The starting design is a nanobody (VHH) directed at a Pseudomonas ribosome hibernation-promoting factor of the HPF/YfiA family. It lies across the target's strands and reaches an adjoining helix. All structures and binding outcomes here are computed, not measured.

Target: MQIEVTGRKIELTDSIREKASIAFNKLNDHYSGMKASLIFEKEKFRFRALTEYTCDKGGVYIAEAYHEDLYHAIDLACDKLRNQLSSKRTTH

Starting design: EVQLVESGGGLVQAGGSLRLFCAASGFTDTDALTAWLRQAPGKRREWVALILSGGSTRYADSVKDRFTISRDNAKNTVSLQMNSLKPEDTAIYFCARLDENDLMLWGQGTQVTVSS

This is the structural model for those sequences.
């Protein structure tokens, strides 16, 4: 699975890259994916994590989340992806 | 009841323009993330444009500078202005939006056909 991580106006650290990799690989264990991406940025008083997940079976899933802590924002966004991946309403 | 309805699709010649509309009803958050995706015959569904909560936009490289996504919160609509259309843009275009439970809801799609 191809994983892309981008920081907008924030330095991408090894810790952030590892956090994203762990989260996306955990999704991949249950929902086989071709590509996953995280774009993160700071907005005034909180961080935004925008995630995209493309399944091998053709589904594309997108989620965003906000939190005062970037690592929590990443977790929340990936939780939203997992909920979409497991839901009948998000499958085609 | 929550619904998304796409409109504005049709047949257009290459180089032409179309404007798609996504009307939402039953949503409590008019600023929620909304996306346009498309699926061409025999291809996987791909995202095209995003408008994030707060109004920031993102575009796929294949449509950047040709397509513009915009939101009208008063009408609870999101639109996609498509300029300089190419035959490769032929697809069913879908509107998708996060609901209050952060699940992605889909419209039924609108056909866009670009003739050469």
């Amino acid at each position: 699975m191809q994983i892309e991580v981008t920081g907008r106006k924030i330095e991408l650290t090894d810790s952030i890259r590892e956090k994203a990799s762990i989260a996306f690989n955990k999704l991949n264990d249950h929902y086989s994916g071709m590509k996953a991406s995280l774009i993160f940025e700071k907005e005034k008083f909180r961080f935004r994590a925008l995630t995209e997940y493309t399944c091998d079976k053709g589904g594309v899933y997108i989620a965003e989340a906000y939190h005062e802590d970037l690592y929590h924002a990443i977790d929340l966004a990936c939780d939203k992806l997992r909920n979409q991946l497991s839901s009948k309403r998000t499958t085609h | 009841e929550v619904q998304l309805v796409e409109s504005g699709g049709g047949l257009v010649q290459a180089g032409g323009s179309l404007r798609l509309f996504c009307a939402a009803s039953g949503f409590t958050d008019t600023d929620a993330l909304t996306a346009w995706l498309r699926q061409a015959p025999g291809k996987r569904r791909e995202w095209v444009a995003l408008i994030l909560s707060g109004g920031s936009t993102r575009y796929a490289d294949s449509v950047k500078d040709r397509f513009t996504i915009s939101r009208d919160n008063a009408k609870n609509t999101v639109s996609l202005q498509m300029n300089s259309l190419k035959p490769e843009d032929t697809a069913i275009y879908f509107c998708a939006r996060l609901d209050e439970n952060d699940l992605m809801l889909w419209g039924q799609g609108t056909q866009v056909t670009v003739s050469s």

Numbering is sequential along each chain, without an antibody scheme. The binder's L33 (CDR1), W47 (framework), L50 (CDR2) and M104 (CDR3) gather around target I62. Binder S53 hydrogen-bonds to target R48, E64 and Y66, while D99 and D102 in CDR3 form salt bridges with target R89 and K80, respectively.

## Step 1: positions 53, 103 and 104

Swapping in S53->N (CDR2), L103->Q and M104->L (CDR3) is predicted to strengthen binding. N53 keeps backbone hydrogen bonds to target R48 and E64. Q103 replaces a nonpolar contact with hydrogen bonds to the target's N83 backbone and S87, and L104 shifts from target I62 to Y61 and Q84. An amide plausibly suits the polar helix, although no edit is isolated. This variant becomes the working design.

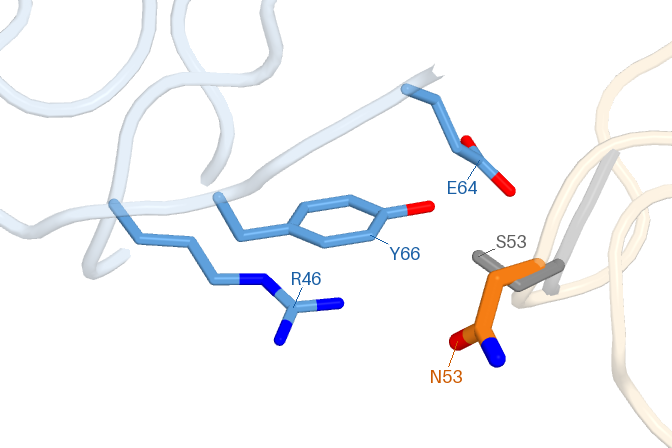
S53->N near target R46, E64 and Y66, with the old side chain gray, the new one orange and target residues blue. These views use one predicted model apiece and draw its polar contacts as dashes; a bond that most other predictions lack is treated as absent in the text.

## Step 2: positions 53, 99, 102 and 104

With N53->D (CDR2) and D99->E, D102->E and L104->F (CDR3) in place, predicted binding is far weaker. The complex cannot be modelled reliably. D53 could be repelled by target E64, and longer acids might misalign the salt bridges, but both ideas are conjecture. The edits are dropped.

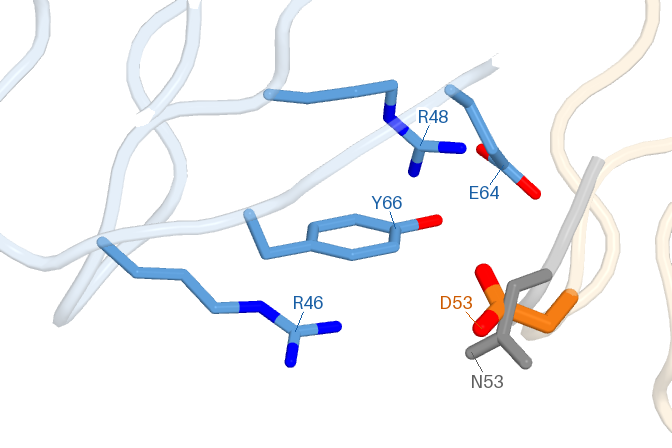
N53->D laid onto the earlier pose, with target R46, R48, E64 and Y66.

## Step 3: positions 50, 52 and 105

The variant with L50->Y, L52->F (CDR2) and L105->F (CDR3) is seemingly a weaker binder in the model. Y50 exchanges target I62 for I39, F52 retains the leucine's partners, and F105 finds no steady contact. Binder N53 loses its backbone hydrogen bonds, suggesting that the bulkier residues displace CDR2 here. The working design stands.

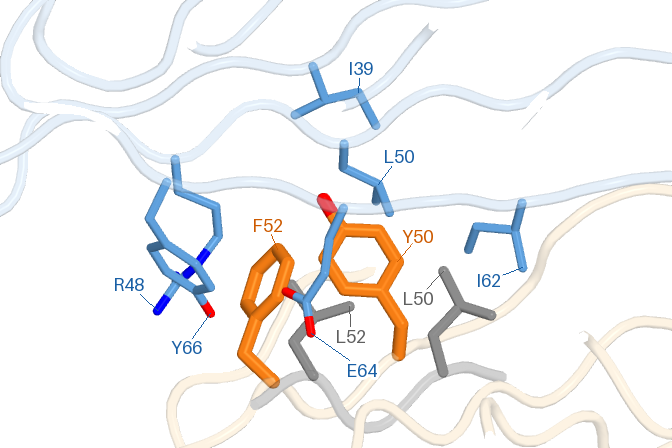
L52->F and L50->Y among target I39, R48, L50, I62, E64 and Y66.

## Step 4: positions 52, 53, 58 and 105

With L52->F, N53->S, R58->L (CDR2) and L105->F (CDR3), the target is predicted to be engaged better. Binder R58 had paired with target E41 but lay near the positive R8 and R48. L58 instead rests against target R8 and I39, probably relieving repulsion. F52 covers target R48 and L50, F105 reaches target R89, and the restored S53 only grazes the surface. Credit cannot be divided, and all four edits are carried forward.

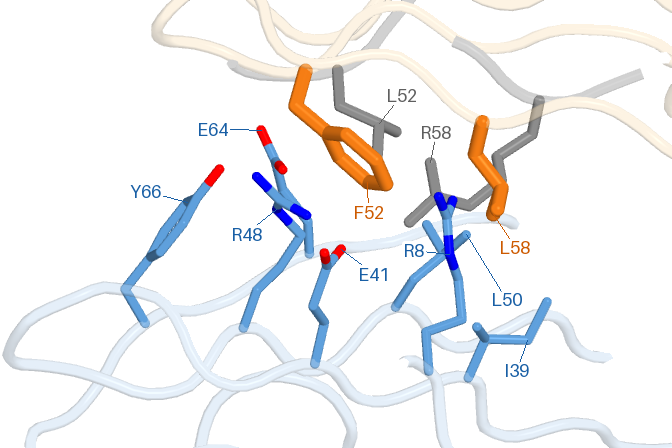
L52->F and R58->L with target R8, I39, E41, R48 and L50.

## Step 5: position 52

Swapping in F52->Q in CDR2 is expected to weaken binding. Glutamine gains hydrogen bonds to target R48 and E64 but gives up target L50. Nonpolar cover of that leucine appears more valuable than polar bonds that must compete with water. F52 stays.

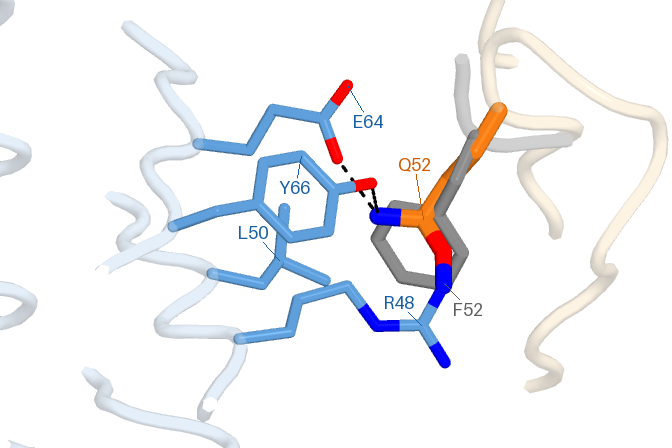
F52->Q beside target R48, L50, E64 and Y66.

## Step 6: positions 52, 98, 103 and 105

With F52->L (CDR2) and L98->N, Q103->L and F105->L (CDR3) in place, computed binding is weaker. L103 lies along the target helix without glutamine's hydrogen bond to target S87, and L105 largely withdraws from target R89. Position 98 remains marginal and L52 keeps the same partners. The CDR3 losses may explain the decline, and the variant is set aside.

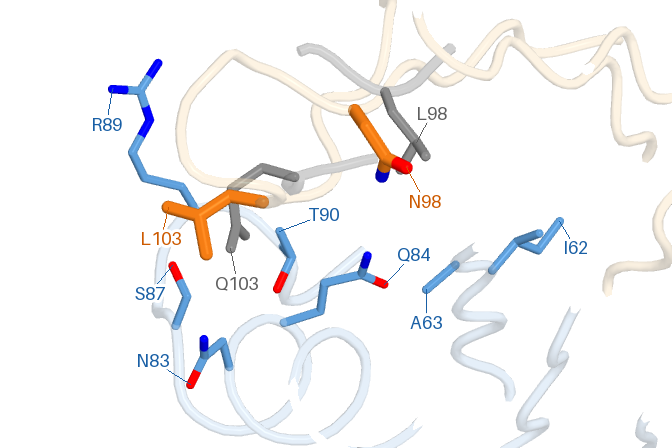
Q103->L and L98->N with target I62, A63, N83, Q84 and S87.

## Step 7: positions 52, 103 and 104

The variant with F52->L (CDR2), Q103->L and L104->M (CDR3) is modelled as a weaker binder. M104 adds target I62 to its contact with Y61, but L103 only brushes the helix and binder L58 loses target I39. The reversions shared with step 6 are the likelier cause. None of the edits is kept.

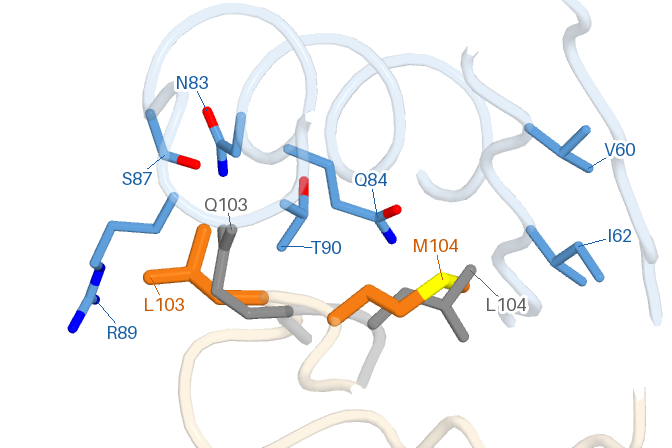
L104->M and Q103->L with target V60, I62, Q84, S87 and R89.

## Step 8: positions 52, 102 and 103

With F52->L (CDR2), D102->G and Q103->L (CDR3), predicted engagement of the target is far worse. G102 preserves the backbone hydrogen bond to target Q84 but cannot form the salt bridge to K80. The other two edits accompanied smaller declines in steps 6 and 7, which points to the lost charge or added loop flexibility. The working design is unchanged.

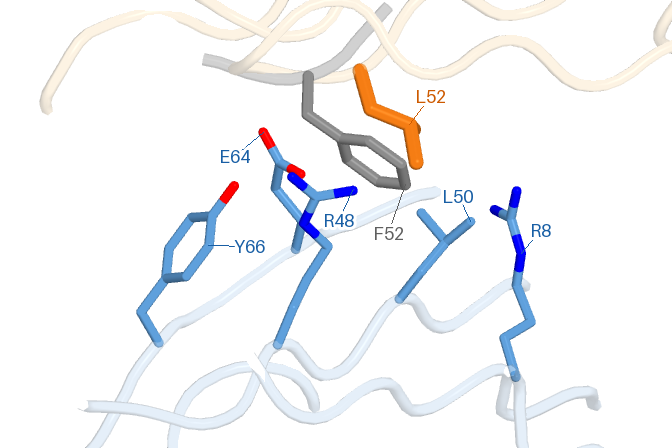
F52->L near target R8, R48, L50, E64 and Y66.

## Step 9: position 50

Swapping in L50->Y in CDR2 is predicted to give a far stronger binder. The leucine touched only target L50, whereas tyrosine spans target L50 and I62, and binder L104 now reaches I62 too. The ring appears to fill out this hydrophobic patch. Step 3 included the same edit but had N53 and R58, so its value apparently depends on its neighbors. Y50 enters the working design.

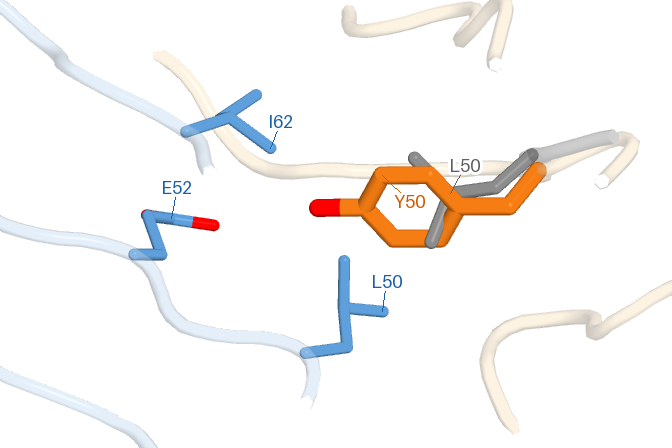
L50->Y over target L50, E52 and I62.

## Step 10: positions 56, 58 and 104

With S56->V, L58->M (CDR2) and L104->M (CDR3) in place, binding is expected to be much weaker. No dependable pose emerges. Valine lacks the hydroxyl with which S56 bonded to target R48, and methionines may fit less snugly than the leucines, but the cause is unresolved. The edits are discarded.

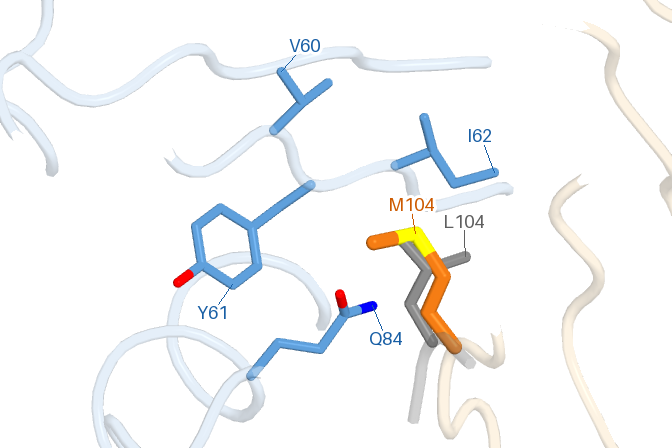
L104->M beside target V60, Y61, I62 and Q84.

## Step 11: position 50

The Y50->W variant in CDR2, modelled with the target, is seemingly a weaker binder. Tryptophan retains target L50 and I62 and adds a hydrogen bond to target E52. However, binder L37 loses target I62, and binder W47 shifts from target I39 to E52 and I62. The larger ring may disturb the surrounding fit. Y50 is retained.

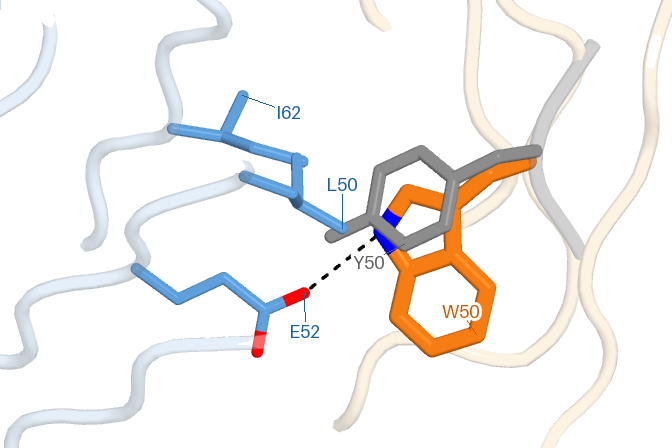
Y50->W with target L50, E52 and I62.

## Step 12: positions 50, 56, 102 and 104

With Y50->R, S56->R (CDR2), D102->N and L104->P (CDR3), the target is predicted to be engaged far less well. The model yields no trustworthy arrangement. Possible liabilities include charge on the hydrophobic patch, an arginine beside target R48, no acid for target K80 and a proline constraining CDR3. The variant is not adopted.

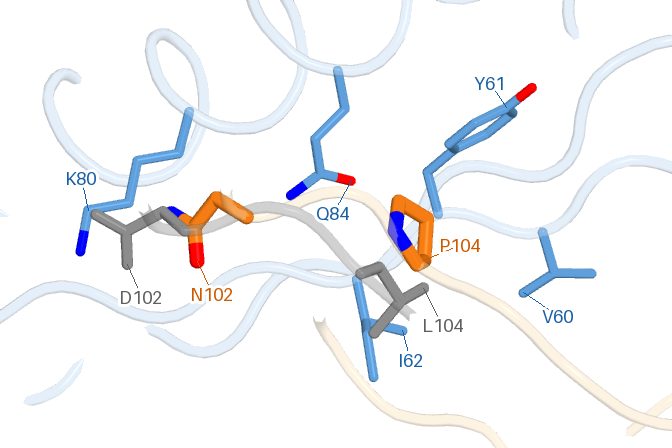
L104->P and D102->N with target V60, Y61, I62, K80 and Q84.

## Step 13: positions 33, 50, 57 and 102

Swapping in L33->V (CDR1), Y50->N, T57->G (CDR2) and D102->T (CDR3) is computed to weaken binding greatly. The binder's placement becomes uncertain. L33 had touched target E64, and T57 contributed little contact. Removing both the Y50 ring and the D102 charge is a plausible explanation. The working design stands.

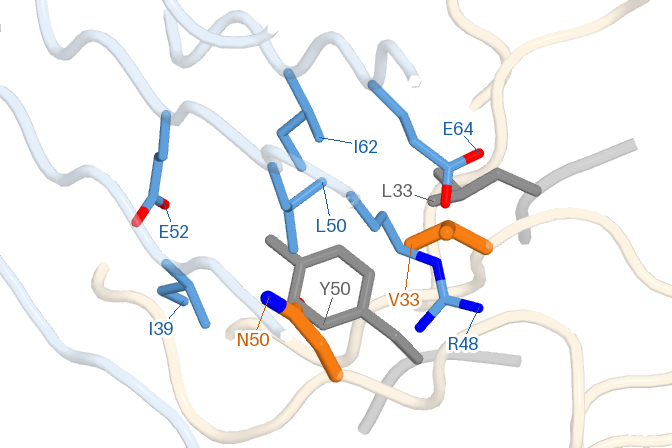
L33->V and Y50->N near target I39, L50, I62 and E64.

## Step 14: positions 50, 52 and 104

With Y50->S, F52->I (CDR2) and L104->F (CDR3) in place, predicted binding is far weaker. No reliable complex is obtained. Both rings covering target L50 are removed, while a bulkier residue replaces the leucine at target Y61 and I62. Either change could matter, and the edits are dropped.

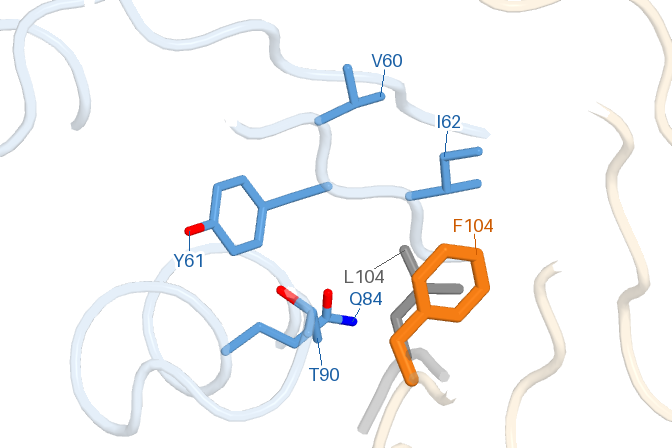
L104->F with target V60, Y61, I62, Q84 and T90.

## Step 15: positions 33, 58, 102 and 104

The variant with L33->T (CDR1), L58->F (CDR2), D102->N and L104->F (CDR3) is modelled as a much weaker binder. The pose shifts. T33 hydrogen-bonds to target E64 and F58 adds target T6, but N102 loses the salt bridge to target K80, F104 leaves target Y61, and Y50 slips off target I62. The new contacts apparently cannot offset these losses. Nothing is carried forward.

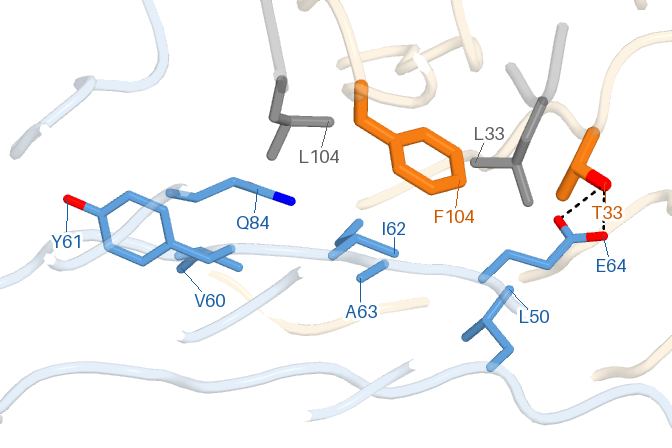
L104->F and L33->T with target L50, Y61, I62, A63 and E64.

## Step 16: position 54

With G54->S in CDR2, the target is predicted to be engaged about as well as before. Glycine had no steady contact, while serine hydrogen-bonds to target E43 and Y66. Binder S53 gains bonds to target E64, but S56 loses its bond to target R48, so the changes may cancel. G54 stays.

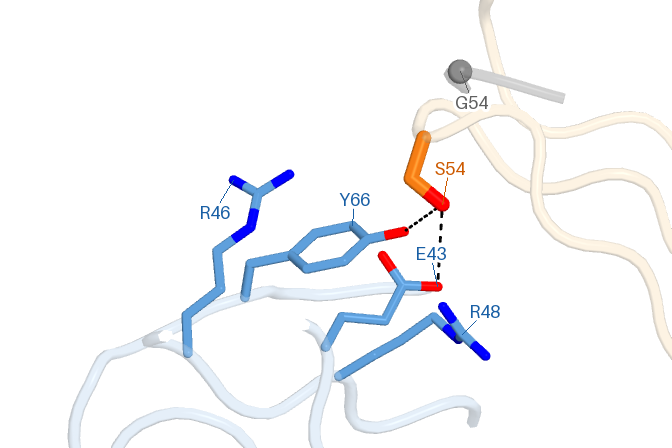
G54->S near target E43, R46, R48 and Y66.

## Final design

The best design overall comes from step 9 and is predicted, with a confidently modelled interface, to bind far better than the start. It carries L50->Y, L52->F, R58->L, L103->Q, M104->L and L105->F.

Final design: EVQLVESGGGLVQAGGSLRLFCAASGFTDTDALTAWLRQAPGKRREWVAYIFSGGSTLYADSVKDRFTISRDNAKNTVSLQMNSLKPEDTAIYFCARLDENDQLFWGQGTQVTVSS

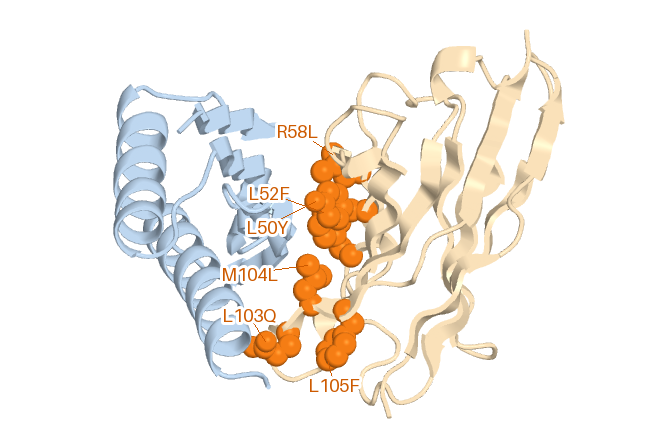
The final complex, with the target pale blue, the binder pale orange and side chains that differ from the start as orange spheres.

## What the target wants

The predictions favor well-fitted nonpolar cover of the target's strands, especially L50 and I62. The clearest evidence is for binder Y50, which outperforms leucine and tryptophan, and F52, which outperforms glutamine. Binder L37, W47, L104 and W106 extend this cover across target I39, V60, Y61 and I62.

Combined edits more tentatively favor binder L58 beside target R8, S56 bonding to target R48, and polar partners for the helix: D102 for target K80 and Q103 near target S87.

The predictions argue against small or charged residues at binder position 50, phenylalanine at 104 and any tested replacement of D102, although these always came with other edits. They also discourage trading nonpolar fit for extra hydrogen bonds, since no single edit that added such bonds improves predicted binding.